The target was a 4-fold beta flower domain-containing protein from Chloroflexota.

Target sequence: MRKFVIDPEKPFFIFDTRGDAHGVKLGPYLYDMRGEYIGYVRGEEYDVYTASGEWIGNLYPDGRIVRKRNYQRRPLDVNRPAPQPRIRITARVPLPPMAADLGFDKVDVLEWDDEIFQRISDLTPDLD

Starting binder, a 90-residue minibinder: GGEEEEEEREARIFELMMFMQYFQNMFAMLAEEAEDMSLEEYERRFEMLRDFFRRILAQGVPNMPEELQELIAETEELLREAEEILRRMQ

All structures and effects on binding described here are computed predictions, presumably reasonable estimates but not measurements.

## Round 1: E7→R

E7→R reversed a charge in the binder's first helix. The starting design could not be placed reliably on the target, so E7 had no known partners. The variant was predicted to perform on par with the starting design. Its placement was also uncertain, and the substitution was not kept.

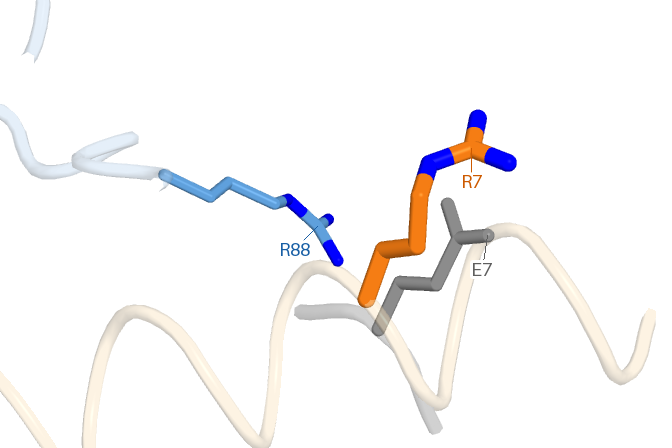
Binder substitution E7→R near target R88, with the old side chain in gray, the new one in orange and target residues in blue. Here and below, any dashes link polar atoms that lie close in one sampled model; the discussion ignores those that don't recur across predictions.

## Round 2: F19→V

F19→V exchanged an aromatic ring in helix 1, with no established contacts, for a small branched side chain. Predicted binding deteriorated. A smaller hydrophobic surface may have contributed, but no dependable complex emerged to support that reading.

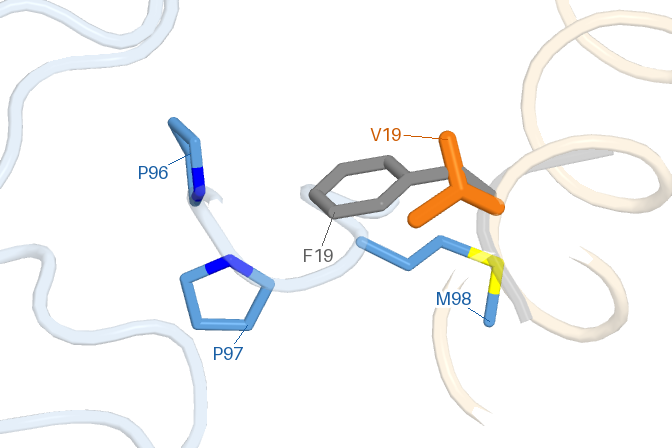
F19→V near target P96, P97 and M98, with the old binder overlaid on the new pose.

## Round 3: M18→K

M18→K put a positive charge in place of a helix 1 methionine whose partners were unknown. The computed outcome for engagement of the target was a loss. The binding mode stayed unresolved, leaving no contacts to explain it.

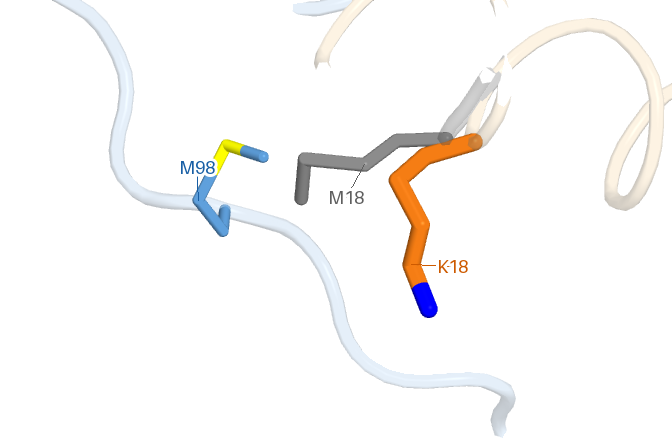
M18→K near target M98, with the old binder overlaid on the new pose.

## Round 4: E15→Y + E32→Y

E15→Y + E32→Y replaced two helix 1 glutamates, neither with defined contacts, with aromatic residues. Modelled binding dropped. Neither tyrosine could be located reliably against the target, and their effects could not be separated.

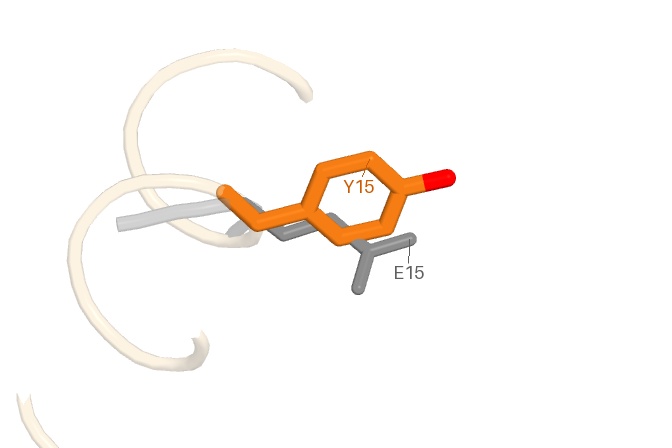
E15→Y, with the old binder overlaid on the new pose and no target residue near enough to draw.

## Round 5: F19→Y

F19→Y added a hydroxyl to the binder's ring at position 19, which had no assigned partners. The mutant was expected to bind less avidly than the starting design. Its pose was uncertain, so the cause remained unclear.

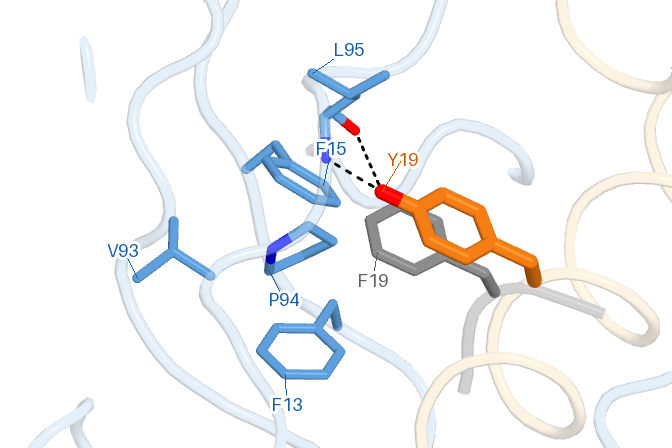
F19→Y near target F13, F15, V93, P94 and L95.

## Round 6: M26→F

M26→F exchanged a flexible helix 1 side chain, with no known contacts, for a rigid ring. The predicted verdict on binding was unfavorable. The binder again lacked a settled position from which to infer a reason.

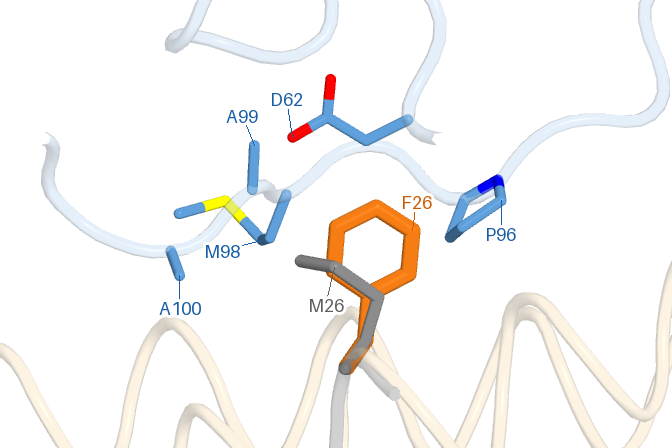
M26→F near target D62, P96 and M98 to A100, with the old binder overlaid on the new pose.

## Round 7: M18→I

M18→I kept binder position 18 hydrophobic but made it branched; the methionine's contacts were undefined. The variant was predicted to perform worse than the starting design. No trustworthy interface appeared to account for this.

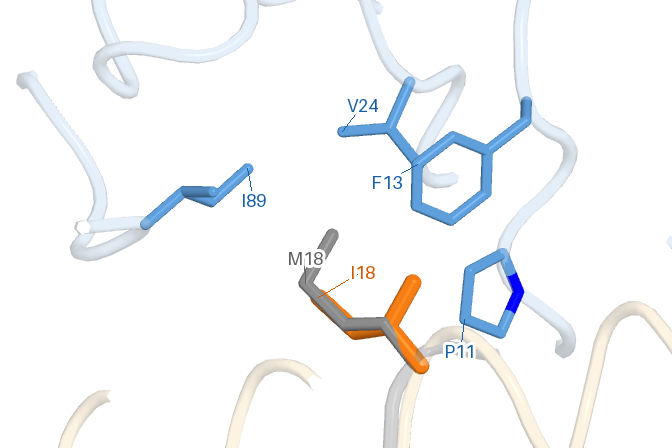
M18→I near target P11, F13, V24 and I89, with the old binder overlaid on the new pose.

## Round 8: F19→L + Q21→K

F19→L + Q21→K removed a ring and added a positive charge in helix 1, at positions without established partners. Computed binding deteriorated. The complex remained ill-defined, and neither substitution could be singled out.

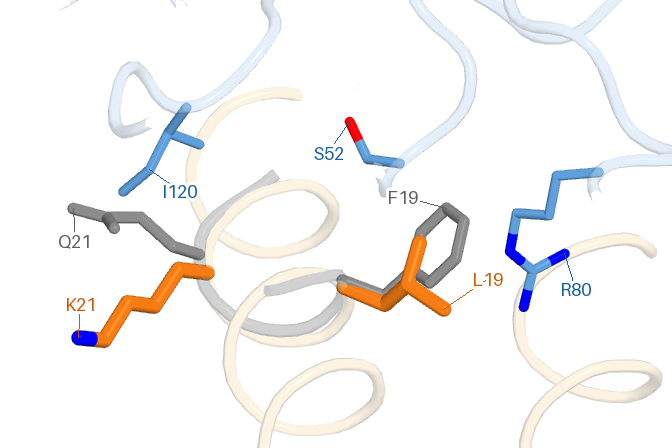
F19→L + Q21→K near target S52, R80 and I120, with the old binder overlaid on the new pose.

## Round 9: Y22→R

Y22→R replaced a helix 1 tyrosine, whose contacts were unknown, with a long cationic side chain. The predicted outcome was a loss. Removing the ring may have mattered, although the pose was too uncertain to tell.

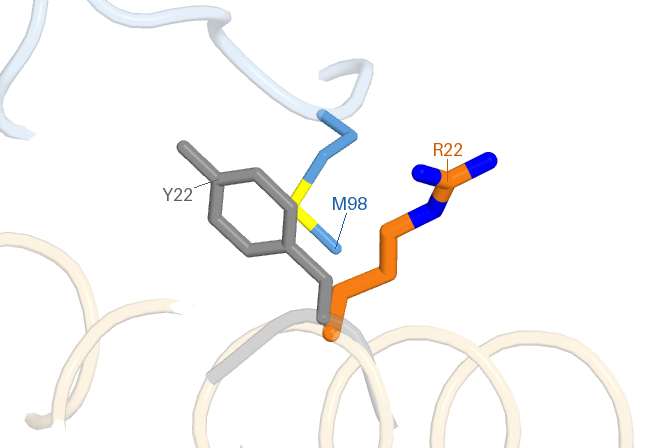
Y22→R near target M98, with the old binder overlaid on the new pose.

## Round 10: E15→D + M18→R

E15→D + M18→R shortened an acidic side chain and introduced a basic one in helix 1, where neither original had defined contacts. Modelled binding dropped, and no reliable pose was available to explain why. The starting design remained the best design so far.

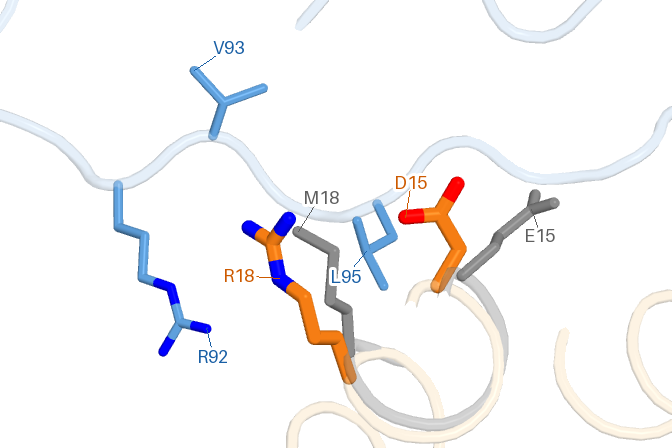
E15→D + M18→R near target R92, V93 and L95, with the old binder overlaid on the new pose.

## Round 11: Y22→W + E67→D

Y22→W + E67→D enlarged an aromatic residue in helix 1 and shortened an acidic one in helix 3. Neither original had known partners. The mutant was expected to bind more avidly than the starting design, and both substitutions were carried forward.

A defined interface now appeared. Binder W22 lay against target F15, D62 and P96 and formed a hydrogen bond to the D62 backbone, while binder D67 made no persistent target contact. An indole offers both a broad nonpolar face and an NH donor, which plausibly suited this patch, but this round alone could not divide the credit.

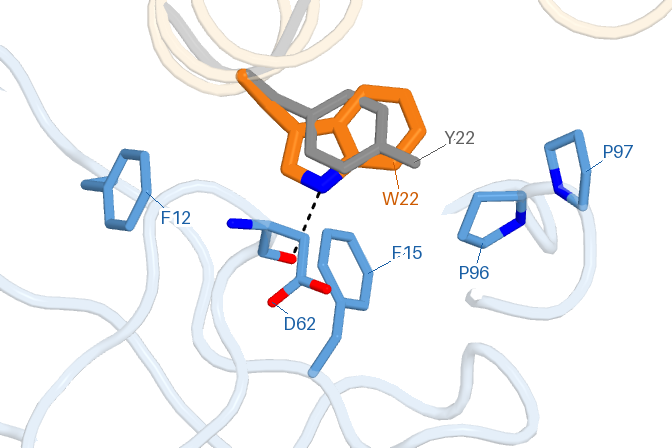
Y22→W among target F12, F15, D62, P96 and P97.

## Round 12: M18→S

M18→S placed a small polar residue where the binder's methionine had touched target P11, F13 and V24. The predicted verdict on binding was strongly favorable, and the variant became the best design so far.

S18 gave up V24 but retained P11 and F13 and formed a hydrogen bond to the backbone of target F13, a strand residue. Binder F14 also gained contact with target F13, and binder M26 with target P61. The short side chain probably let the helix settle closer, with its hydroxyl satisfying a backbone polar group. The lysine, isoleucine and arginine tried earlier were all larger and lacked a hydroxyl.

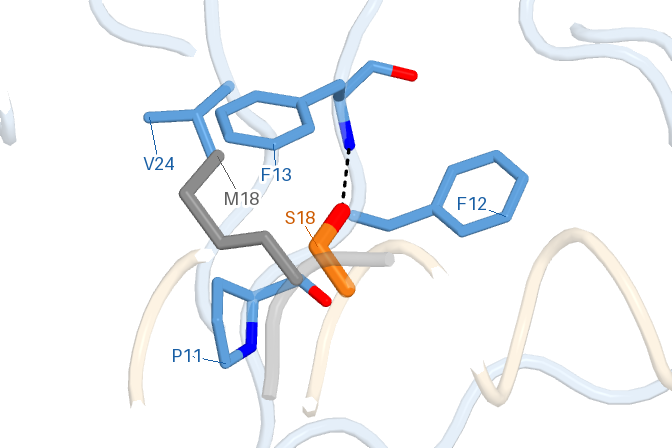
M18→S beside target P11, F12, F13 and V24.

## Round 13: W22→Y

W22→Y restored the binder's original tyrosine where tryptophan had contacted target F15, D62 and P96 and bonded to the D62 backbone. The variant was predicted to perform far worse than the best design so far, and W22 was retained.

Y22 touched the same residues but lacked the hydrogen bond. Binder F14 lost target F13, although binder Q21 gained a bond to the target K10 backbone. Because binder D67 was unchanged, this comparison isolated position 22 and suggested that the indole's size and donor geometry mattered more than aromatic character alone.

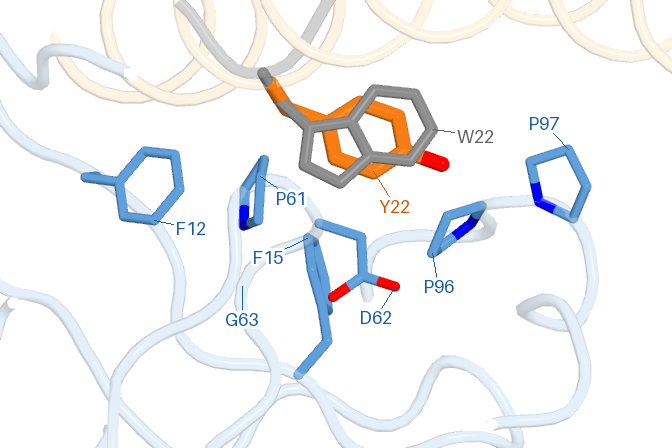
W22→Y among target F12, F15, P61, D62, G63, P96 and P97.

## Round 14: E15→M

E15→M removed the charge from a helix 1 position where glutamate had rested against target P94. Predicted binding improved, and the substitution was carried forward.

Binder M15 kept P94 and also reached target F13, while binder F19 gained contact with target P96. A flexible, nonpolar side chain probably suited the space between a phenylalanine and a proline better than a carboxylate, which is costly to shield from water. Tyrosine and aspartate had been tried here only alongside other substitutions, without a defined pose, and offered no clean comparison.

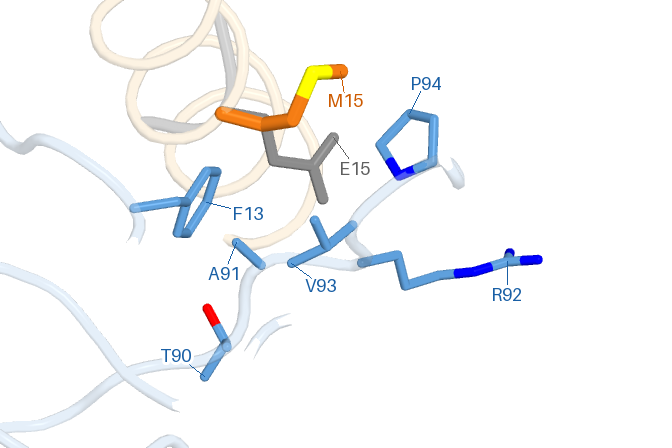
E15→M beside target F13 and the T90 to P94 loop segment.

## Round 15: Q21→Y

Q21→Y replaced a helix 1 glutamine that had hydrogen-bonded to the backbones of target D7 and P11 and touched target K10 and F12. The computed outcome was a large loss, and the substitution was discarded.

Y21 retained only the K10 contact. The binder also lost the contact of M17 with target P11, the bond from S18 to target F13, and the contact of F19 with target P96. A glutamine amide can both donate and accept hydrogen bonds along a loop backbone. The bulky ring apparently could not reproduce that arrangement and disturbed the neighboring contacts.

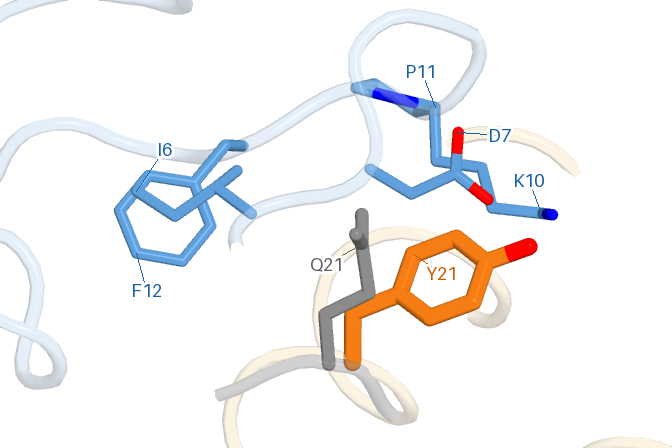
Q21→Y beside target I6, D7, K10, P11 and F12.

## Round 16: W22→Y

W22→Y was tested again, now in the binder carrying M15. The tryptophan had still contacted target F15, D62 and P96, with its bond to the D62 backbone. Modelled binding dropped, and W22 stayed.

Y22 kept F15 and D62 but lost both P96 and the hydrogen bond. Binder Q21 traded its nonpolar contact with target K10 for a bond to that residue's backbone and contacts with target I6 and D7. Binder F14 lost target F13, and binder S18 lost its hydrogen bond. As in round 13, the smaller ring appeared to anchor the helix less well.

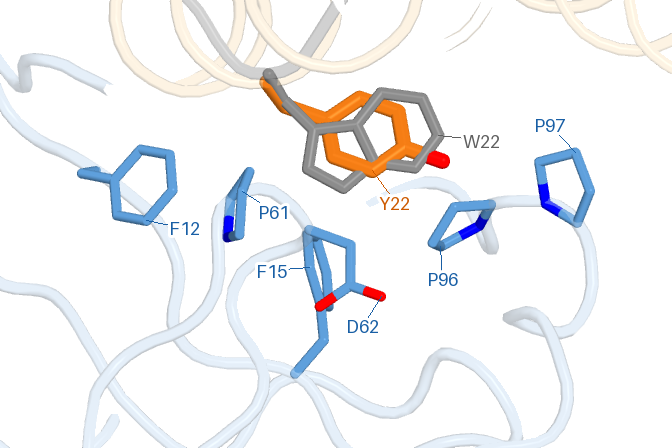
W22→Y among target F12, F15, P61, D62, P96 and P97.

## Round 17: S18→L

S18→L introduced a branched hydrophobic residue where the binder's serine had touched target P11 and F13 and bonded to the F13 backbone. The mutant was expected to bind far less avidly than the best design so far and was not kept.

L18 additionally reached target F12 and V24, and binder M29 gained target F4. However, the hydrogen bond disappeared, binder F14 lost target F13 and V24, and binder Q21 lost target K10. Leucine seemed to gain its contacts at its neighbors' expense, probably by crowding a tight site.

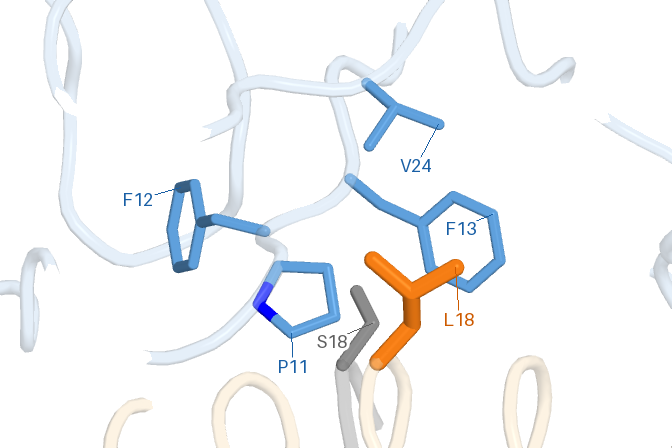
S18→L beside target P11, F12, F13 and V24.

## Round 18: S18→G + F52→Q

S18→G + F52→Q removed the binder's serine side chain, which had met target P11 and F13 and bonded to the latter's backbone, and replaced a helix 2 ring that had covered target P94 through P97. The predicted verdict was strongly unfavorable, and neither substitution was kept.

G18 only grazed P11 and F13, and Q52 retained just P97. Binder M17 and Q21 lost target K10, although Q21 gained target D7 and binder W22 gained target P97. Glycine lacks a hydroxyl and tends to destabilize helices, while glutamine is a poor match for a nonpolar, proline-rich loop. Either or both could have caused the decline.

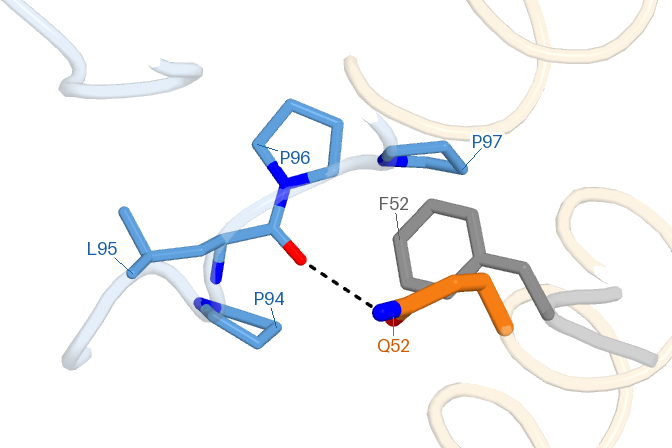
F52→Q beside target P94, L95, P96 and P97.

## Round 19: S18→M

S18→M restored the binder's original methionine in place of the serine that had touched target P11 and F13 and bonded to the F13 backbone. The variant was predicted to perform far worse than the best design so far, and S18 was retained.

M18 contacted target P11, F12, F13 and V24 without the hydrogen bond. Binder F14 again lost target F13 and V24, and binder M17 lost target P11. The resemblance to leucine supported the inference that bulk here displaced useful neighbors.

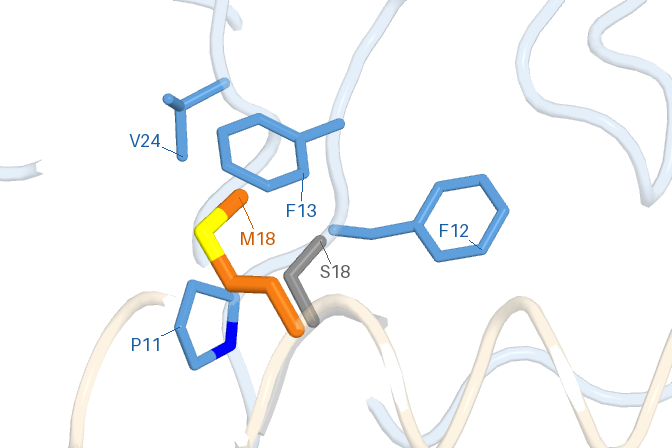
S18→M beside target P11, F12, F13 and V24.

## The resulting design

The best design overall came from round 14 and carried E15→M + M18→S + Y22→W + E67→D. It was predicted to bind far better than the starting design, through a confidently modelled interface.

Final sequence: GGEEEEEEREARIFMLMSFMQWFQNMFAMLAEEAEDMSLEEYERRFEMLRDFFRRILAQGVPNMPEDLQELIAETEELLREAEEILRRMQ

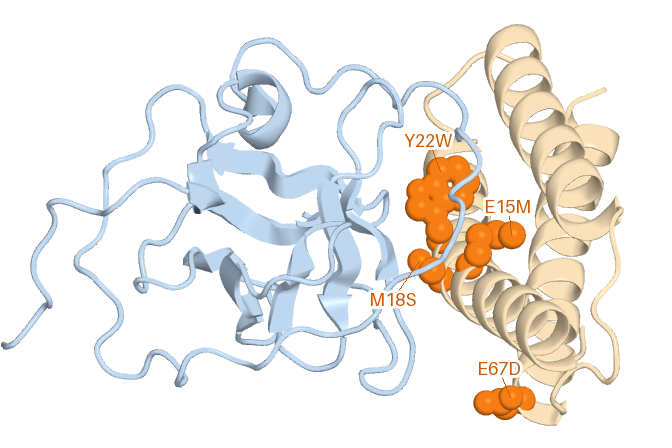
The final complex, with the target in pale blue, the binder in pale orange and side chains differing from the start as orange spheres.

## What the predictions favored

The predictions favored a largely nonpolar face on binder helix 1, interspersed with hydrogen bonds to the target backbone. Binder position 22 called for tryptophan, spanning target F15 and P96 and bonding to D62. Position 18 needed a small polar side chain, with serine bonding to target F13 and apparently leaving room for binder F14. Glutamine at position 21 engaged the backbones of target D7 and P11, and methionine at position 15 bridged target F13 and P94.

Binder F19 lay against target F13, F15, V93, P94 and P96, and binder F52 covered the target's P94 to P97 loop, flanked by binder M48 and I56. Aromatic residues seemed appropriate at both positions, though F19 was varied only without a defined pose and F52 only in combination. Binder N25 bonded to the target P61 backbone and binder E32 formed a salt bridge with target R2, but neither was tested alone. Binder D67 had no demonstrated role.

The clearest choices to avoid in the binder were bulky hydrophobic residues at position 18, tyrosine at 21 or 22, and glutamate at 15. Added contact at one position was not predicted to help when it cost a backbone hydrogen bond and the contacts of neighboring residues.